Tuning an antibody Fv against a Pseudonocardia DUF3558 domain-containing protein

Target sequence: MLVPAARRTVLGVVSAAAIVGLTSCMSQSPDSAGDPALPARPAAVDVGGRHPCELLDTAQRSDLDLRDGKVDDATIGDLPAPTCGYLGSDETVDVNLQFIPVPVSRLLSDPRAVPIDVAGYRAAETVYPSGSYPSCEVGVDIDDSTSLRAQAMATSSNLQRSGMTDSDLCARARAVVSAALSSLLHH

Starting Fv: VH: QVQLVQSGAEVKKPGASVKVSCKASGYTSTNYIISWVRQAPGQGIEWMGWINPNRGLTNYAQKVQGRVTMTTDRSTSTAYMDLRSLRSDDTAVYYCARDDLKHKFVPYDPTRLQVWGQGTTVTVSS VL: DVVMTQSPLSLPVTLGQPASISCRSSQSLLYLFVDTFLNWFQQRPGQSPRRLIYKASKRSSGVPDRFSGSGSGTDFTLKISRVEAEDVGFYYCMQQLYAPHTFGGGTKVEIK

Here is the predicted structure of the unmutated complex.
Amino acid sequence: MLVPAARRTVLGVVSAAAIVGLTSCMSQSPDSAGDPALPARPAAVDVGGRHPCELLDTAQRSDLDLRDGKVDDATIGDLPAPTCGYLGSDETVDVNLQFIPVPVSRLLSDPRAVPIDVAGYRAAETVYPSGSYPSCEVGVDIDDSTSLRAQAMATSSNLQRSGMTDSDLCARARAVVSAALSSLLHH
Amino acid sequence: QVQLVQSGAEVKKPGASVKVSCKASGYTSTNYIISWVRQAPGQGIEWMGWINPNRGLTNYAQKVQGRVTMTTDRSTSTAYMDLRSLRSDDTAVYYCARDDLKHKFVPYDPTRLQVWGQGTTVTVSS
Amino acid sequence: DVVMTQSPLSLPVTLGQPASISCRSSQSLLYLFVDTFLNWFQQRPGQSPRRLIYKASKRSSGVPDRFSGSGSGTDFTLKISRVEAEDVGFYYCMQQLYAPHTFGGGTKVEIK
């Protein structure tokens, strides 16, 4: 509590910096082809030894249309990727929630990845349209070596017959990873 | 030990249909994918599609889309591949193969296509 | 669909000599810059295919160490350090990153 008040007082100094800030915005380089460094995380994220199955409470699972999670740990490059598998309550989409040993900067190196923000954190959204598991993955920058990731996977190979789109899968992945990030930030 | 046993050879005329069965034995789990491939005489392996028996989720290769249906019967642990409107170039050995669906993570687990059925020869001739 | 191109189509070999088979993917098979989803299969005459190599370089259980896989991204190689009589048959690469999973056209290995 004391620190937030002090930090808002620092924002008050912004009146002179606001003039400079406006000038900086108006003087932005056109055609900034170089990717800026990842934006600073709004707050540090402390996993605290928690497993992904601990991140969504009953109310969050209900709001997200998910059944109870099941531990379903995986590996990526022979490194642990703790995983919680959720069945969708309507049985059209399943979701994996993971800590993966890959930073968002590397996820964004995939030419299929689209940079997005989740609650102010940089994230990578990647679609795998039509296939064995039509899916969308959203990985959020929680530290320099790890991403918090949701994979939303269709349970039917024929998305059009179900009325579902790739955009629906991505919306589902974003919603799940956003809820999980909120829980990590809640301490 | 998991085994996949396929139905016997079939001789068909163009325009007919064929339904190949693939019975799993040696386990009771439904957490796997059955993939279907075929191999024309003197040619390579062509992927046809797969089915997740637990979910009924299927994916078909574009070349056979609209002519193939993959199904399962959980009570007998049997998967089926039904290929319709047969042509002479559908003459092949048809294989089923099991993928362990231990993780729903995509792309999947290194156990893919480790267990294969013995093959079913389908001959389409006029 | 991801196109898998093998070369050579036919590979006559001498017993005890090395053999090498190439496979090229029309798209990168590298996932998350850590795993490469390329498999190699062997099909001996009259038998079902048998997986030799997964994740480009990892040997399946029971596969002799004379078989090795290498490569990442789009270009892959299966090597047999010393060909034996039981190595005769067809060899296929297969990608499993994109649906549909696709196979190379195969390479027939035969004794000269």

Antibody residues carry a VH or VL prefix, and residues without one belong to the target. Numbering is sequential along each chain. All structures here are modelled, and every effect on binding is a judgment computed from the modelled interface, not a measurement.

The site combines strands, loops and a helix. At the start, VH reaches D72, D94, S132, Y133 and T155. CDR-L1 meets I76, Y128, E137, R149 and the helical R106, while CDR-L2 reaches D78 and CDR-L3 reaches R112. Each variant is made from, and compared with, the working design, meaning the best so far.

What does VH V106I do, enlarging a CDR-H3 valine that rests against Y133? It is predicted to be tolerated, with no gain, so valine stays. Isoleucine still meets Y133, but the Fv repositions and VH W50 loses its hydrogen bond to S132. The extra carbon appears to find nothing new.

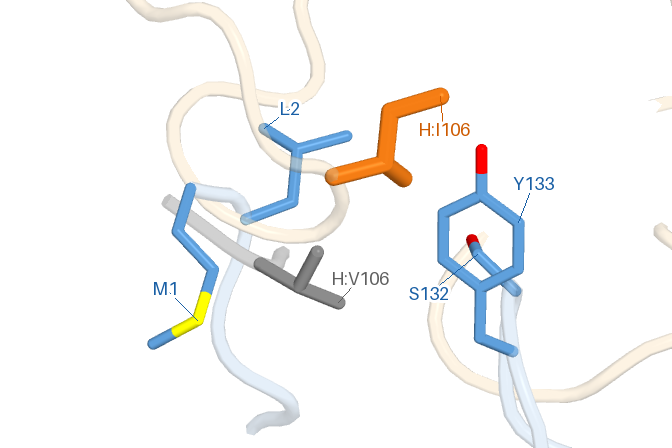
VH V106I near M1, L2, S132 and Y133, with the old binder overlaid on the new pose, the old side chain gray, the new one orange and target residues blue. These views use one predicted model apiece and draw its polar contacts as dashes; the text goes by what most predictions agree on, which may be fewer bonds.

In CDR-L2, VL K58 forms a salt bridge with D78. How does VL K58R fare? Predicted binding is about the same, and lysine is retained. Arginine holds no lasting contact with the target in this model, which suggests that the bridge contributes little.

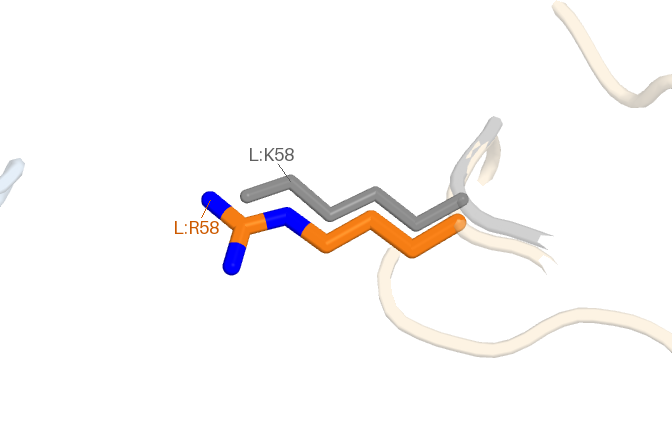
VL K58R, with the old binder overlaid on the new pose and no target residue near enough to draw.

What follows from VH K104Y, where the CDR-H3 lysine only grazes D72 and L87? The replacement is predicted to boost binding and joins the working design. Tyrosine grazes the same residues, and the hydrogen bond from VH W50 to S132 disappears. The contacts do not explain the gain.

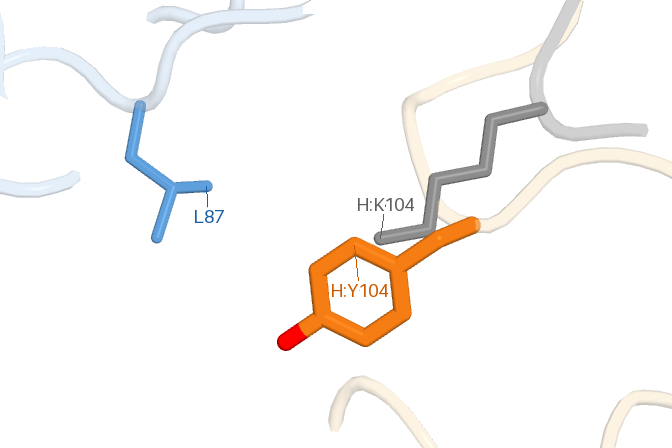
VH K104Y beside L87, with the old binder overlaid on the new pose.

With VH Y104 in place, VH V106 lies against Y133 and M153. What does VH V106I do now? It comes out behind in the prediction and is dropped. Isoleucine loses steady contact as the Fv settles differently, with VH L101 against Y133 and VH K102 bridging to D72. The larger side chain may fit this version of the loop less easily than the earlier one: a replacement's effect can depend on its neighbors.

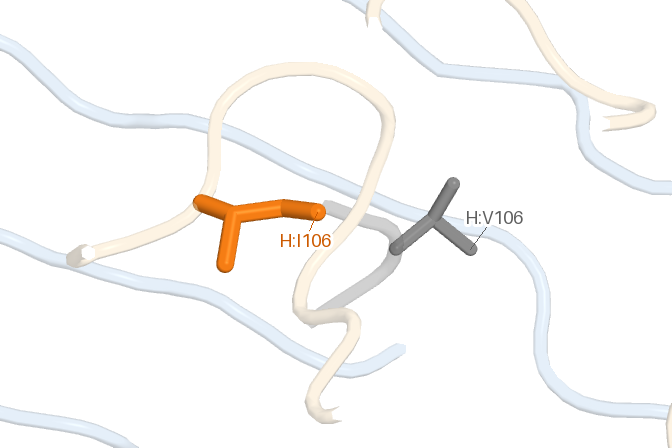
VH V106I, with the previous binder superimposed on the new pose and no target residue within drawing range.

What if VL K58Y puts an uncharged ring in place of the lysine paired with D78? The calculation shows no clear preference, so lysine stays. Tyrosine finds no stable partner, and as the Fv moves, VL Y98 gains P129 while VL F33 leaves S109. Again the salt bridge seems dispensable.

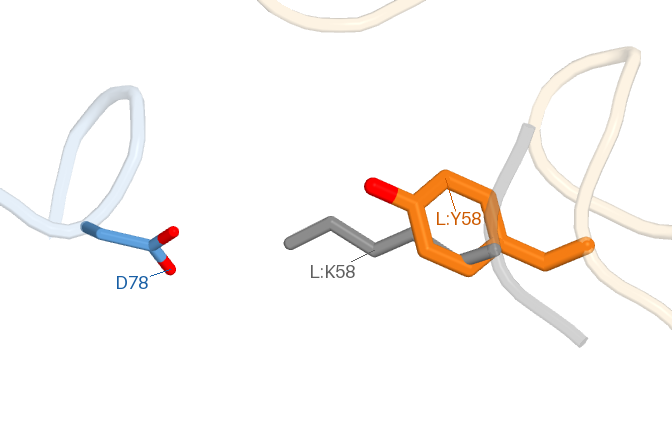
VL K58Y beside D78.

In CDR-L1, VL F33 leans on R106, S109 and D110. How does VL F33M compare? It is favored by the calculation and carried forward. Methionine keeps R106 and D110, while the VL S28 backbone gains a hydrogen bond to R112 and VL L32 reaches R149. A flexible nonpolar chain may follow the helix surface more easily than a rigid ring, letting the surrounding loop settle.

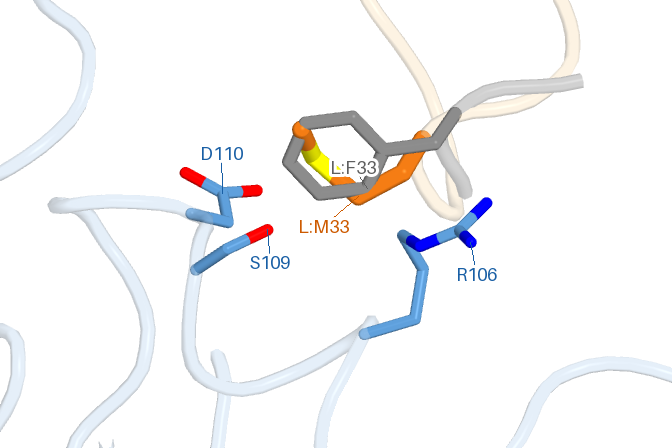
VL F33M with R106, S109 and D110.

Does VH T58N matter, at a CDR-H2 threonine with no regular target partner? Predicted binding is essentially unchanged, and threonine remains. Asparagine is equally unengaged, which probably explains the indifference, although neighboring VH L57 picks up Y133.

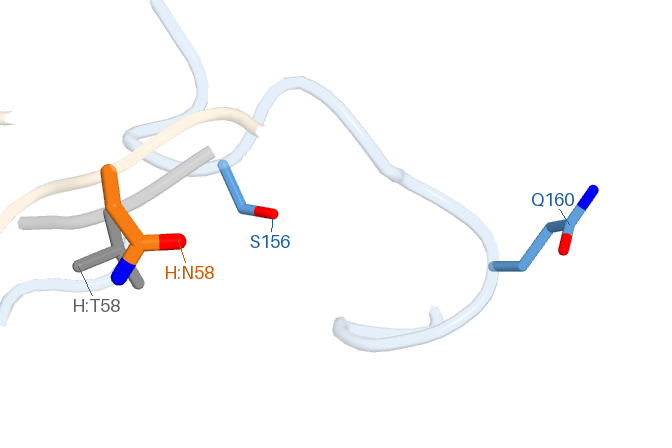
VH T58N near S156 and Q160.

VL S28 hydrogen-bonds to R112 through its backbone. What happens when VL S28E adds a negative charge there? The variant is predicted to diminish binding and is set aside. Glutamate only brushes R112, and in CDR-H3, VH V106 loses Y133 and its backbone bond to D94, while VH Y108 leaves I76. Nearby opposite charges need not pair, and this replacement seems to unsettle the interface instead.

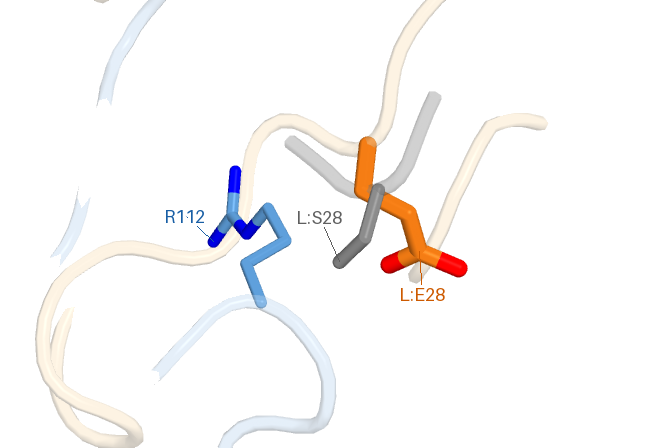
VL S28E beside R112.

What about VH L57H, at a CDR-H2 leucine that touches T155? It is predicted to be severely damaging, so leucine stays. Histidine keeps T155 and adds a hydrogen bond to D94, but the Fv moves, separating VH H103 from A74 and VH F105 from K70 and Y86. The new bond probably comes at the expense of CDR-H3's fit.

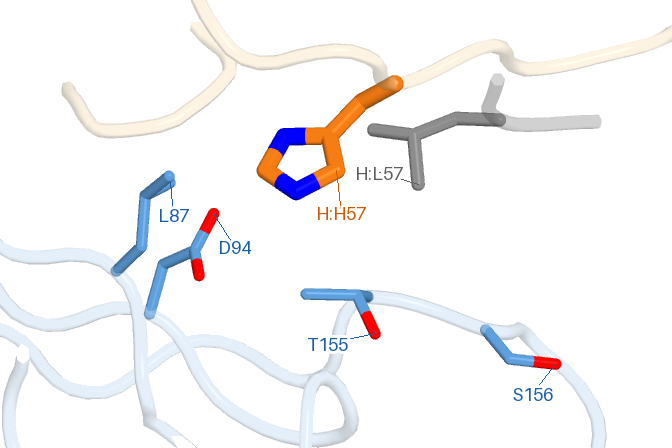
VH L57H with L87, D94, T155 and S156.

VL V34 makes a nonpolar contact with I76. How does VL V34K fare? It comes out far behind in the prediction and is discarded. Lysine reaches I76, G77 and V102, yet the Fv is displaced: VH H103 loses its bond to D72, and VH F105 again leaves K70 and Y86. A long, charged side chain likely suits this nonpolar patch poorly, even though it touches more of it.

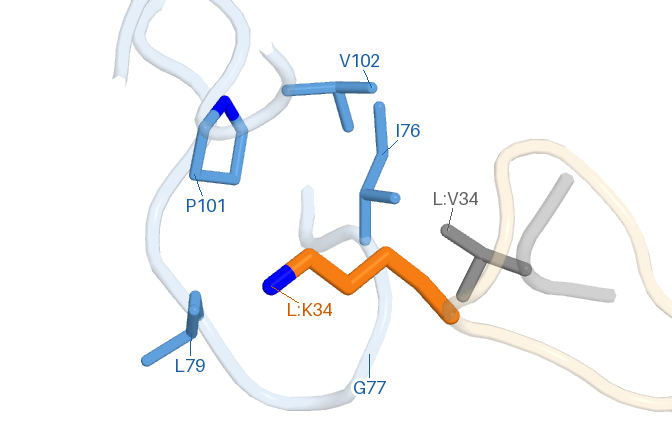
VL V34K among I76, G77, L79, P101 and V102.

What does VH Y108F do, removing the hydroxyl from a CDR-H3 tyrosine that meets I76? The calculation disfavors it, and tyrosine is kept. Phenylalanine loses I76 and makes only glancing contact with Q151. The hydroxyl may help position the ring, though no hydrogen bond from it to the target is evident.

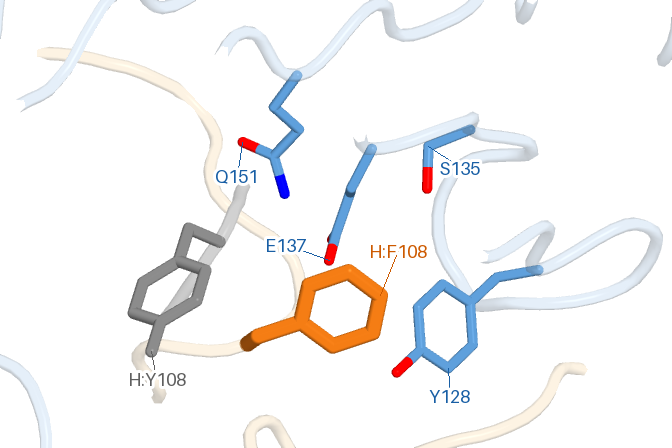
VH Y108F near Y128, S135, E137 and Q151, with the old binder overlaid on the new pose.

VL Y31 sits against Y128 and E137 and hydrogen-bonds to E137, R149 and Q151. What is the effect of VL Y31S? It is predicted to diminish binding sharply and is not adopted. The model cannot place this variant reliably, so its contacts cannot be read. Serine keeps a hydroxyl but presumably lacks the reach and ring surface to serve these partners.

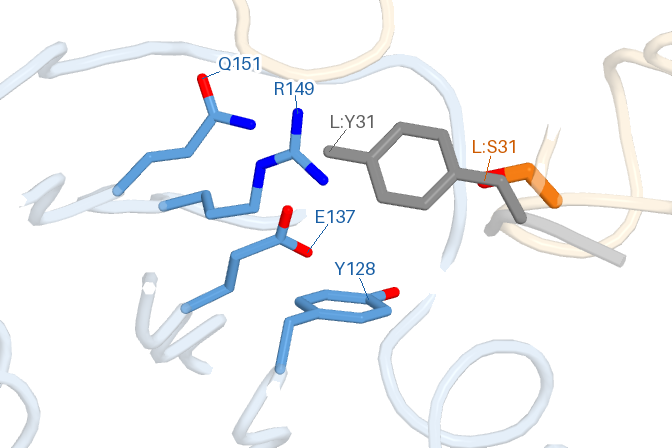
VL Y31S with Y128, E137, R149 and Q151.

Next door, VL L32 contacts I76 and R149. What is the effect of VL L32S? It comes out ahead in the prediction and enters the working design. Serine hydrogen-bonds to R149, while VL Y31 gives up its own bond to that arginine. A small polar group plausibly suits this charged neighbor better than leucine does.

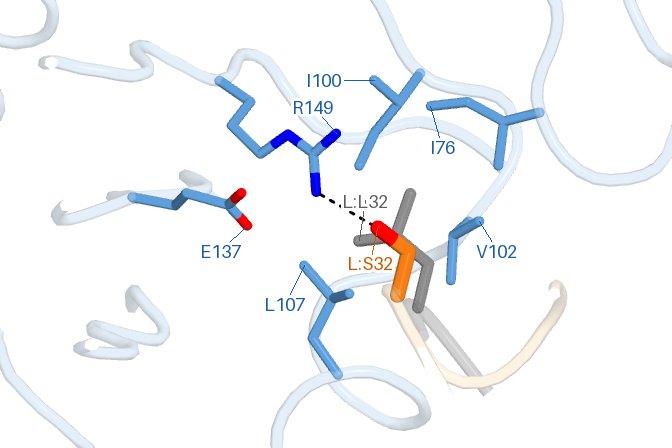
VL L32S among I76, I100, V102, L107, E137 and R149.

In this working design, VL K58 still pairs with D78. How does VL K58R behave here? It is predicted to be tolerated without benefit, so lysine remains. This time arginine keeps the salt bridge, and VL S32 gains contact with I76. Similar outcomes with and without the bridge point to a permissive position.

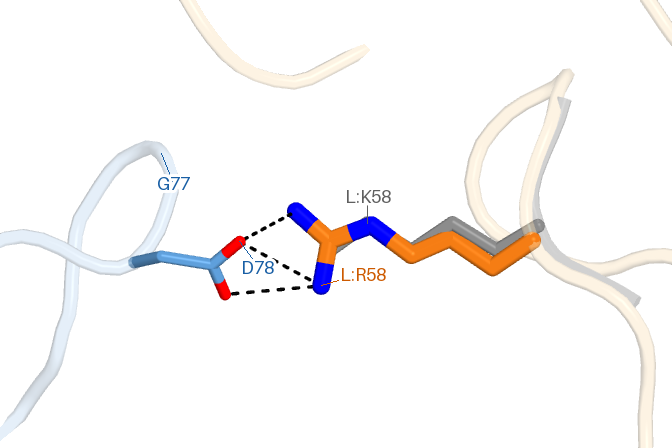
VL K58R beside G77 and D78.

What does VL Y98F change, at a CDR-L3 tyrosine that hydrogen-bonds to R112 and lies against S130? The prediction is about level, and tyrosine stays. Phenylalanine keeps S130 and loses the bond, so this hydroxyl appears less important than that of VH Y108.

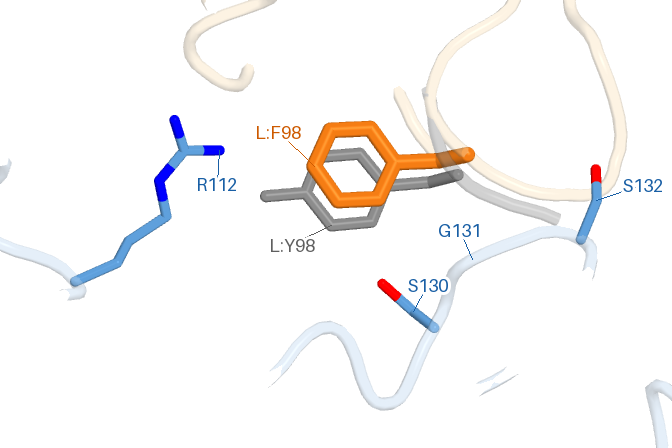
VL Y98F with R112, S130, G131 and S132.

The best design overall carries VH K104Y and VL F33M/L32S. It comes out far ahead of the start in the prediction, with a confidently modelled interface.

Final Fv: VH: QVQLVQSGAEVKKPGASVKVSCKASGYTSTNYIISWVRQAPGQGIEWMGWINPNRGLTNYAQKVQGRVTMTTDRSTSTAYMDLRSLRSDDTAVYYCARDDLKHYFVPYDPTRLQVWGQGTTVTVSS VL: DVVMTQSPLSLPVTLGQPASISCRSSQSLLYSMVDTFLNWFQQRPGQSPRRLIYKASKRSSGVPDRFSGSGSGTDFTLKISRVEAEDVGFYYCMQQLYAPHTFGGGTKVEIK

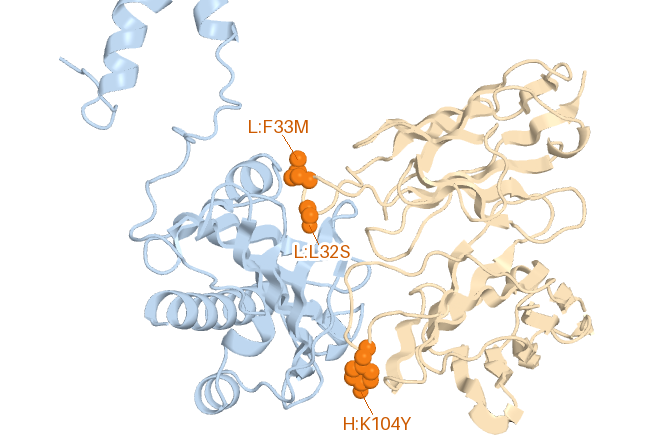
The whole final complex, with the target pale blue, the binder pale orange and the side chains of VH K104Y and VL F33M/L32S as orange spheres.

For this target, the predictions favor an interface carried by CDR-L1 and CDR-H3. In CDR-L1, they favor tyrosine at VL 31 for Y128, E137 and Q151, a small polar residue at VL 32 for R149, flexible methionine at VL 33 along R106 to D110, and compact, nonpolar valine at VL 34 against I76. In CDR-H3, they favor tyrosine over lysine at VH 104, valine at VH 106 against Y133 and M153, and tyrosine over phenylalanine at VH 108, which finally rests on Y128. VH H103 and VH F105 are never replaced, but both lose contacts in strongly disfavored variants, so their seating near K70, D72 and Y86 looks worth preserving.

VL 58, VH 58 and VL 98 accept the replacements tried with little predicted change. The calculations argue against shrinking VL 31 to serine, placing glutamate at VL 28 or lysine at VL 34, and exchanging the leucine at VH 57 for histidine. More broadly, they disfavor gaining a local contact at the cost of CDR-H3's fit.